# Interface variants of a minibinder against a bacterial isomerase

The binder covered a helical surface of bacterial (4S)-4-hydroxy-5-phosphonooxypentane-2,3-dione isomerase, where small hydrophobic side chains lay alongside arginines and aspartates. All structures and binding outcomes described here were computed, not measured.

Target sequence: MIAKWIKVRIKPEQRQRFLDAIGVDALGSERDEPGCARFNVLQDVEDENIYYFYEVYADEDAVAAHRAAPHYAVWRAVSDTLDGPVERIECRSVFPADPAYWISG

Starting minibinder, 93 residues: MSEAEKKEAIKKKVLKMFDKQLVLLRKKLKDLEDDDDLSDDEKELINELKQLIGATEYVRNMIIADGKDALSGNFIESIGDSLGKQFIKIMAQ

In the starting model, the binder's second helix laid Ala55, Tyr58, Val59 and Met62 against a patch that included target Val24, Pro70, Ala73 and Val74. Its third helix ran past target Arg17, Asp20 and Ala77. Each variant was made from, and compared with, the baseline, meaning the best design up to that point.

## The aromatic contacts and nearby Ser78

The mutation p.Phe75Gln replaced a ring on the binder's third helix that had rested against target Asp20 and Val24. Grafting it onto the starting design greatly improved the predicted grip on the target, and it was carried forward. Gln75 retained the Asp20 contact while the binder shifted. Binder Tyr58 gained a hydrogen bond to target Asp32, binder Asp69 met target Leu27 and formed a salt bridge with Arg31, and binder Ile79 left target Val74. An amide probably suited the neighbouring carboxylate better than a hydrophobic ring, although the gain may also have come from the contacts made elsewhere.

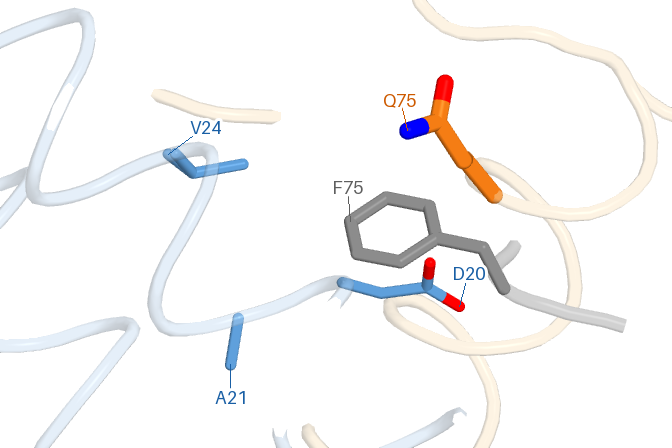
The p.Phe75Gln site, with the old side chain in gray, the new one in orange, and target Asp20, Ala21 and Val24 in blue. The close-ups each come from a single predicted structure, whose polar contacts are dashed; the text goes by what most predictions agree on, which may be fewer bonds.

In p.Tyr58His + p.Ser78Lys, the binder gave up a tyrosine that lay against target Val24, Pro70 and His71 and hydrogen-bonded to Arg31 and Asp32, and a serine that now hydrogen-bonded to target Asp20. The pair yielded a much looser predicted binder, which could not be placed reliably on the target. Histidine may have been too short to replace the tyrosine's bonds, or lysine too long for the serine's site, but their effects were not separated.

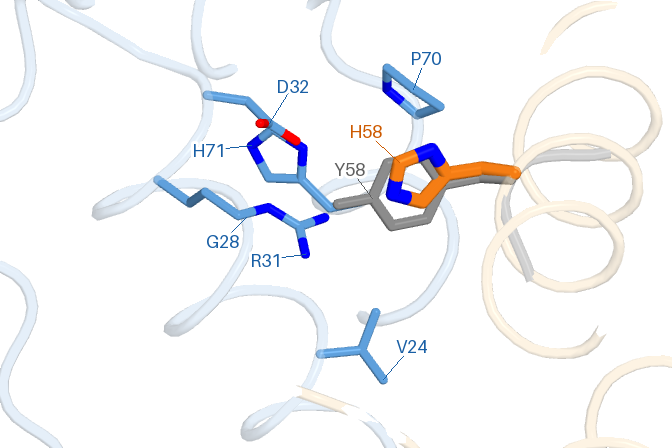
The p.Tyr58His mutation laid onto the earlier design's pose, with target Val24, Arg31, Asp32, Pro70 and His71.

## The third helix and its surroundings

The mutation p.Asp81Glu lengthened an acidic binder side chain that had no persistent contact with the target. It was predicted to be roughly neutral for binding and was not adopted at this stage. Glu81 also stayed out of the interface, which probably explained the lack of effect.

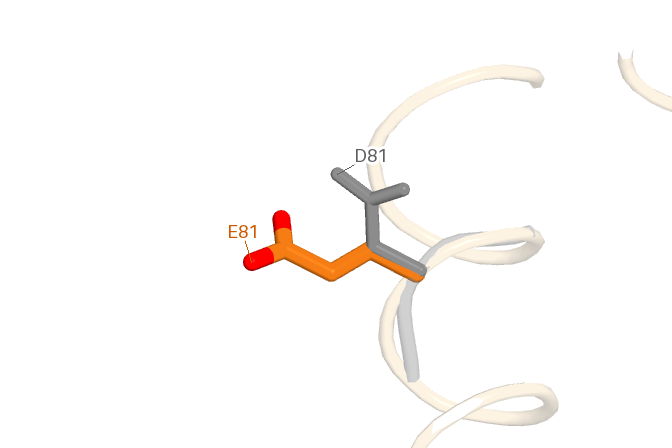
The p.Asp81Glu site, with no target residue close enough to be drawn.

The variant p.Asp81Glu + p.Gln86Ala combined that exchange with the shortening of binder Gln86, which had touched target Ala77 and hydrogen-bonded to its backbone. In predicted binding, the variant was improved, and both mutations entered the baseline. Ala86 only grazed Ala77, and Glu81 still had no partner. Because p.Asp81Glu alone had been neutral, the gain probably came from p.Gln86Ala. The contacts did not explain why giving up a hydrogen bond helped.

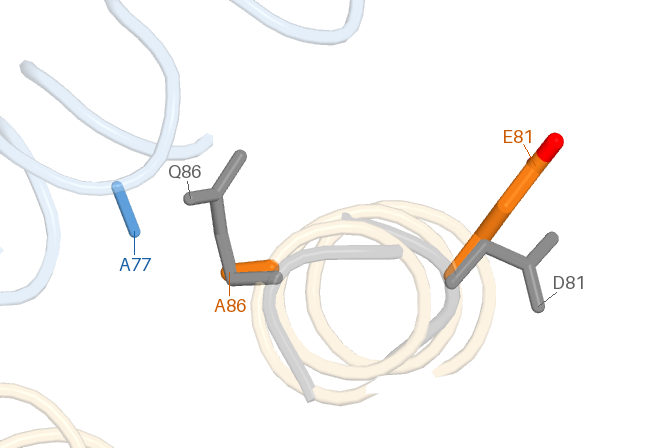
The p.Asp81Glu + p.Gln86Ala sites, with target Ala77.

The mutation p.Ser82Asp placed a negative charge where the binder's serine had hydrogen-bonded to target Arg17. Versus the baseline, it was predicted to bind far worse. Asp82 formed a salt bridge with Arg17 and pressed against both that residue and target Val78, while binder Ser78 lost its packing against target Asp20. The cost of fitting a larger, charged group beside a valine may have outweighed the new ion pair.

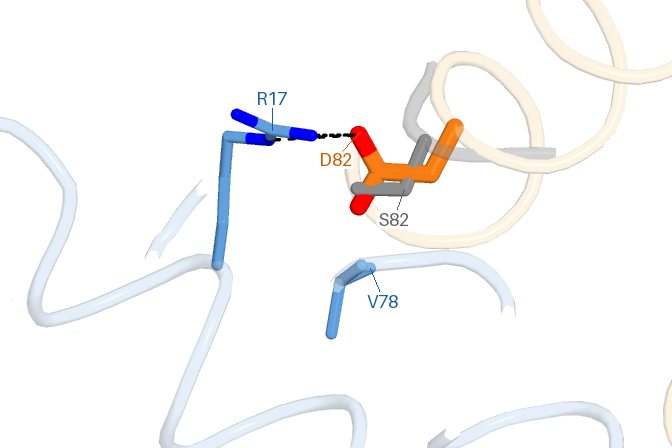
The p.Ser82Asp site, with target Arg17 and Val78.

The variant p.Gln75Asn + p.Ile79Arg altered binder residues that both leaned on target Asp20. In the models, this form performed far worse than the baseline. Arg79 made a salt bridge with Asp20, but the shorter Asn75 scarcely reached it. Binder Ser78 lost its hydrogen bond to that aspartate, and binder Asp69 separated from target Leu27 and Arg31. A new charge pair seemed to have come at the expense of existing contacts, though neither mutation was tested alone.

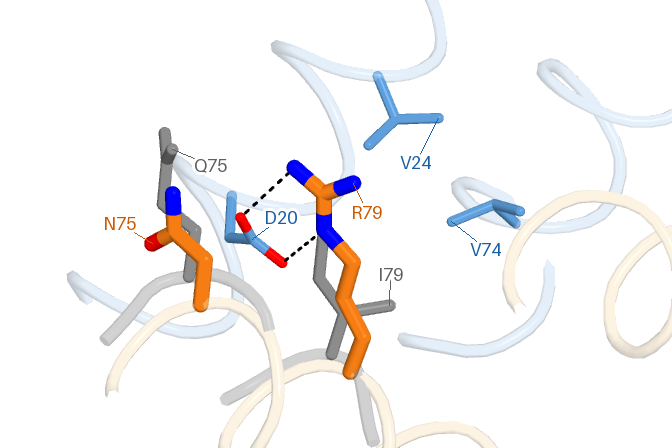
The p.Gln75Asn + p.Ile79Arg sites, with target Asp20, Val24 and Val74.

## Across the second and third helices

In p.Gln51Trp + p.Ser78Leu, hydrophobic side chains replaced binder Gln51, which had brushed target Ala73, and binder Ser78, which had hydrogen-bonded to target Asp20. Adding them to the baseline greatly loosened its modelled grip. Trp51 settled on Ala73, and Leu78 lay against target Asp20 and Ala21 without a hydrogen bond. The binder shifted, moving its Ala55 from target Ala73 and Val74 to Pro70, and taking its Tyr58 off target Val24. The added bulk at either site may have unseated the second helix.

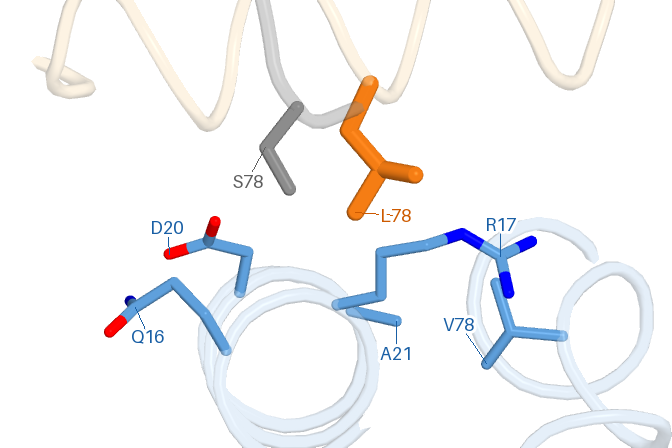
The p.Ser78Leu site, with target Gln16, Arg17, Asp20, Ala21 and Val78.

The mutation p.Met62Trp enlarged a residue of the binder's second helix that rested on target Val24. Applied to the baseline, it yielded a looser predicted binder. Trp62 kept that contact and also reached target Leu27 and Arg31, but binder Asp69 lost its salt bridge to Arg31 and binder Val59 left target Val74. The rigid indole probably disturbed neighbours that the flexible methionine had accommodated.

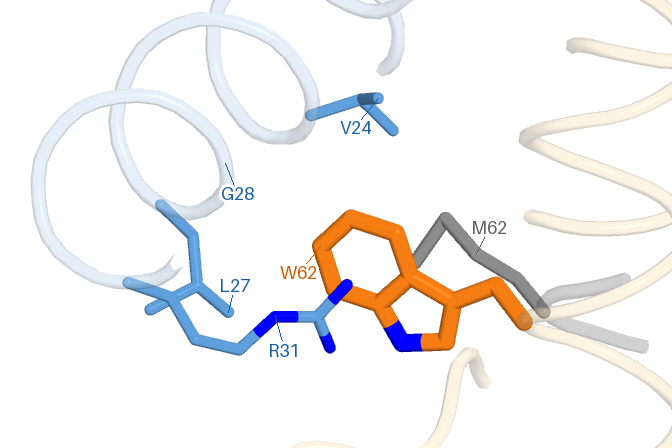
The p.Met62Trp site, with target Val24, Leu27, Gly28 and Arg31.

The mutation p.Ser78Thr added a methyl group to the binder serine that touched and hydrogen-bonded to target Asp20. It was predicted to be detrimental to binding. Thr78 preserved the hydrogen bond and also touched target Arg17, so no lost contact accounted for the result. A beta-branched side chain may have fitted the site, or the helix, less comfortably.

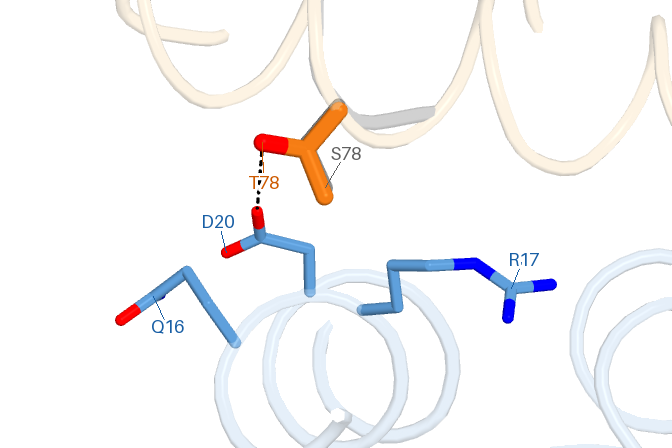
The p.Ser78Thr site, with target Gln16, Arg17 and Asp20.

The variant p.Leu71Tyr + p.Ser78Asn changed the same serine together with a binder loop leucine that had only skimmed target Val24. Its computed binding was severely impaired. Asn78 still hydrogen-bonded to target Asp20 and Tyr71 lay against Val24, but binder Met62 and Val59 lost their respective contacts with target Val24 and Val74. Either larger side chain could have lifted the second helix off this hydrophobic patch.

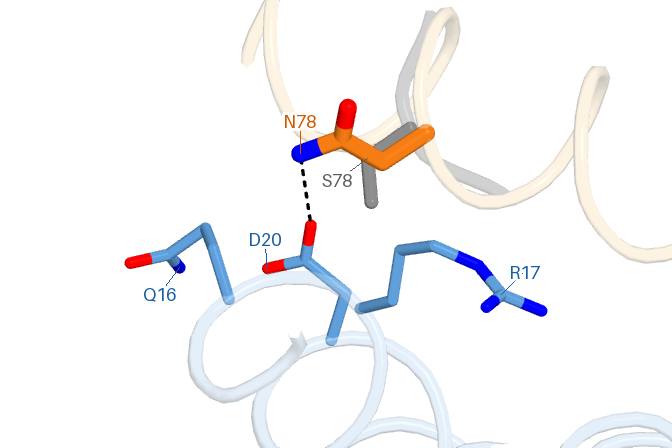
The p.Ser78Asn site, with target Gln16, Arg17 and Asp20.

## The outer surface and the arginine contacts

The variant p.Arg26Lys + p.Asn47Glu changed residues on the binder's first and second helices, neither in lasting contact with the target. It was predicted to bind about as well as the baseline and was not retained. Neither new side chain engaged the target, so the added negative charge presumably had little to act on.

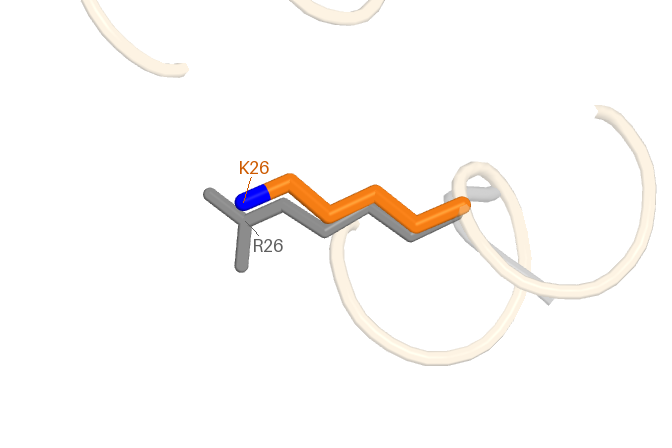
The p.Arg26Lys site, with no target residue near enough to be shown.

In p.Asp69Glu + p.Ser82Val, the mutations fell on binder Asp69, which touched target Leu27 and paired with Arg31, and binder Ser82, which hydrogen-bonded to target Arg17. Against the target, this form was predicted to perform far worse than the baseline. No dependable bound arrangement emerged. Valine lacked the serine's hydroxyl, and glutamate may have misplaced the loop's charge, so either could have been responsible.

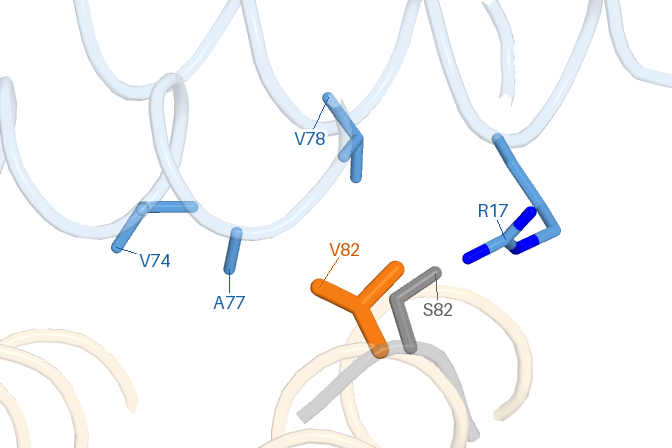
The p.Ser82Val site, with target Arg17, Val74, Ala77 and Val78.

The mutation p.Asp31Ala removed a charge from the binder's first helix, at a position with no regular target partner. It left the predicted grip essentially unchanged, and the baseline was kept. Ala31 likewise made no lasting contact, consistent with a position outside the interface.

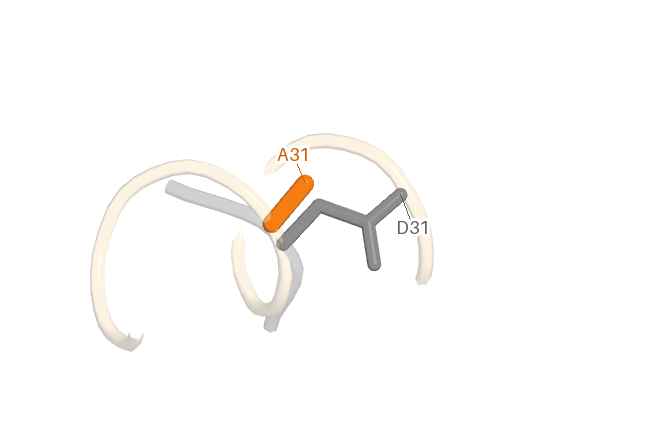
The binder's p.Asp31Ala site, with no target residue within drawing range.

The mutation p.Ser82Leu exchanged the binder hydroxyl that bonded to target Arg17 for a larger hydrocarbon. It yielded a far looser binder in the prediction, and its position on the target was uncertain. Together with the aspartate variant and the valine-containing pair, this suggested that the site needed a side chain both small and able to hydrogen-bond.

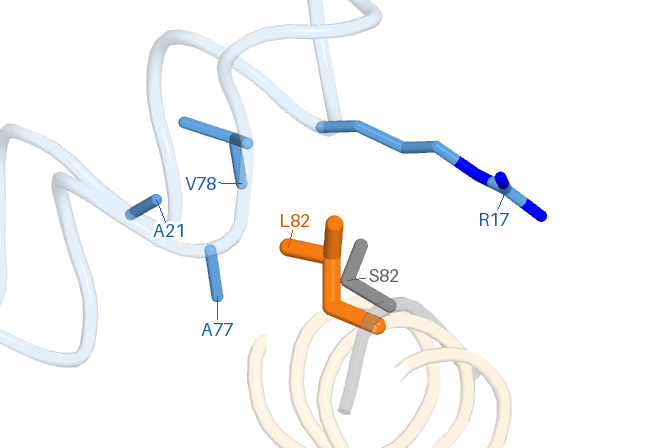
The p.Ser82Leu site, with target Arg17, Ala21, Ala77 and Val78.

The mutation p.Asp69Tyr put an aromatic ring in the binder loop, where aspartate had met target Leu27 and Arg31. It was predicted to be strongly detrimental to binding. Tyr69 maintained the Leu27 contact but could not form the salt bridge, which pointed to the negative charge as the likely contribution of this position.

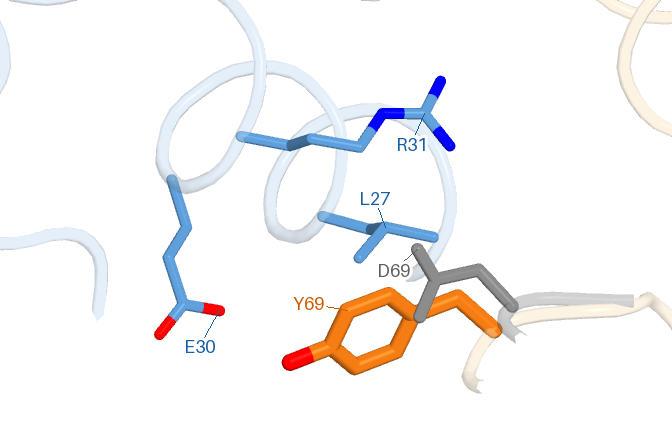
The p.Asp69Tyr site, with target Leu27, Glu30 and Arg31.

## The patch around target Val74

The mutation p.Ala55Met extended a binder side chain that sat against target Ala73 and Val74. In modelled binding, the variant was greatly impaired, and it had no well-defined placement. The helices probably approached too closely here to admit a long side chain.

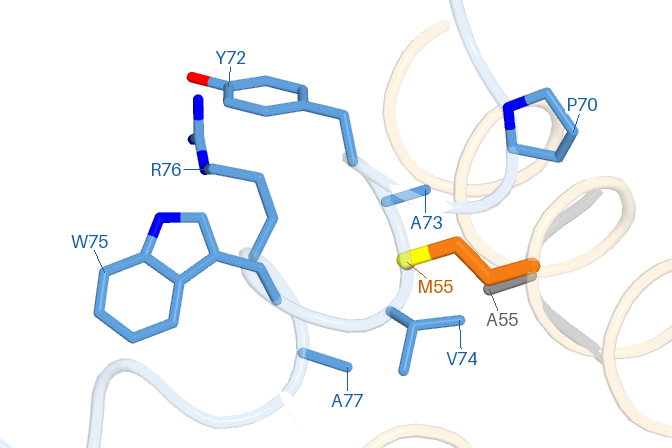
The p.Ala55Met mutation laid onto the earlier design's pose, with target residues including Pro70, Ala73, Val74 and Ala77.

The mutation p.Val59Asp introduced a carboxylate where the binder's valine had touched target Val74. Versus the baseline, it was expected to bind far worse. The complex could not be modelled with confidence. Aspartate is close to valine in size, so the likelier cause was the cost of burying a charge against a hydrophobic surface.

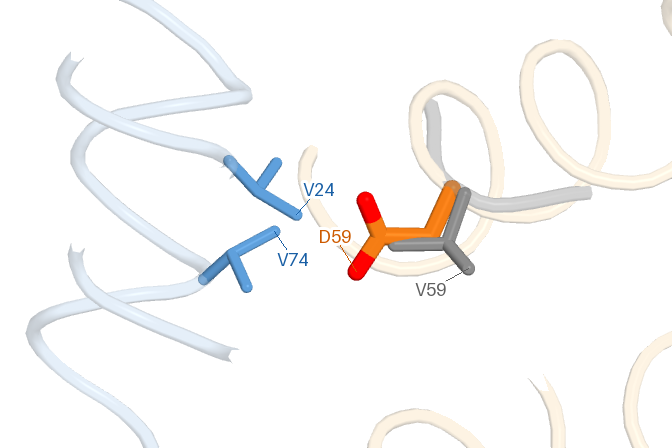
The p.Val59Asp mutation laid onto the earlier design's pose, with target Val24 and Val74.

## The whole interface

The best design carried p.Phe75Gln + p.Asp81Glu + p.Gln86Ala. It was predicted to bind far better than the starting design, and its interface was modelled with confidence.

Final sequence: MSEAEKKEAIKKKVLKMFDKQLVLLRKKLKDLEDDDDLSDDEKELINELKQLIGATEYVRNMIIADGKDALSGNQIESIGESLGKAFIKIMAQ

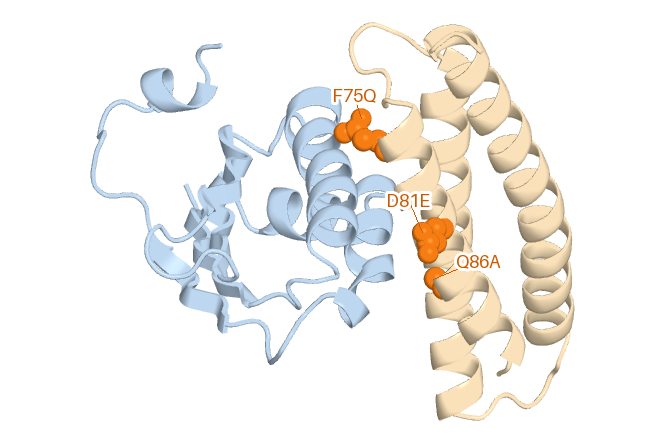
The final complex, with the target in pale blue, the binder in pale orange, and side chains that differ from the start as orange spheres.

The predictions favored a closely fitted hydrophobic face on the binder's second helix: a small Ala55 against target Ala73 and Val74, a nonpolar Val59 against Val74, and a flexible Met62 against Val24. Binder Tyr58 combined ring packing with hydrogen bonds to target Arg31 and Asp32, although it was never changed alone.

Around that face, they favored polar binder residues: an acidic Asp69 opposite target Arg31, glutamine rather than phenylalanine at position 75 beside target Asp20, and small serines at 78 and 82 bonding to target Asp20 and Arg17, respectively. Binder Ile79 also rested on Asp20, and alanine appeared preferable to glutamine at position 86. Binder Lys85 remained near the like charge of target Arg17 and was not varied.

The changes tried at binder positions 26, 31, 47 and 81 made little predicted difference. The models disfavored extra bulk at 55, 62, 78 and 82, a negative charge at 59, and loss of the charge at 69. New salt bridges and wider packing did not pay off in variants that displaced the contacts of binder Val59, Asp69 or Ser78.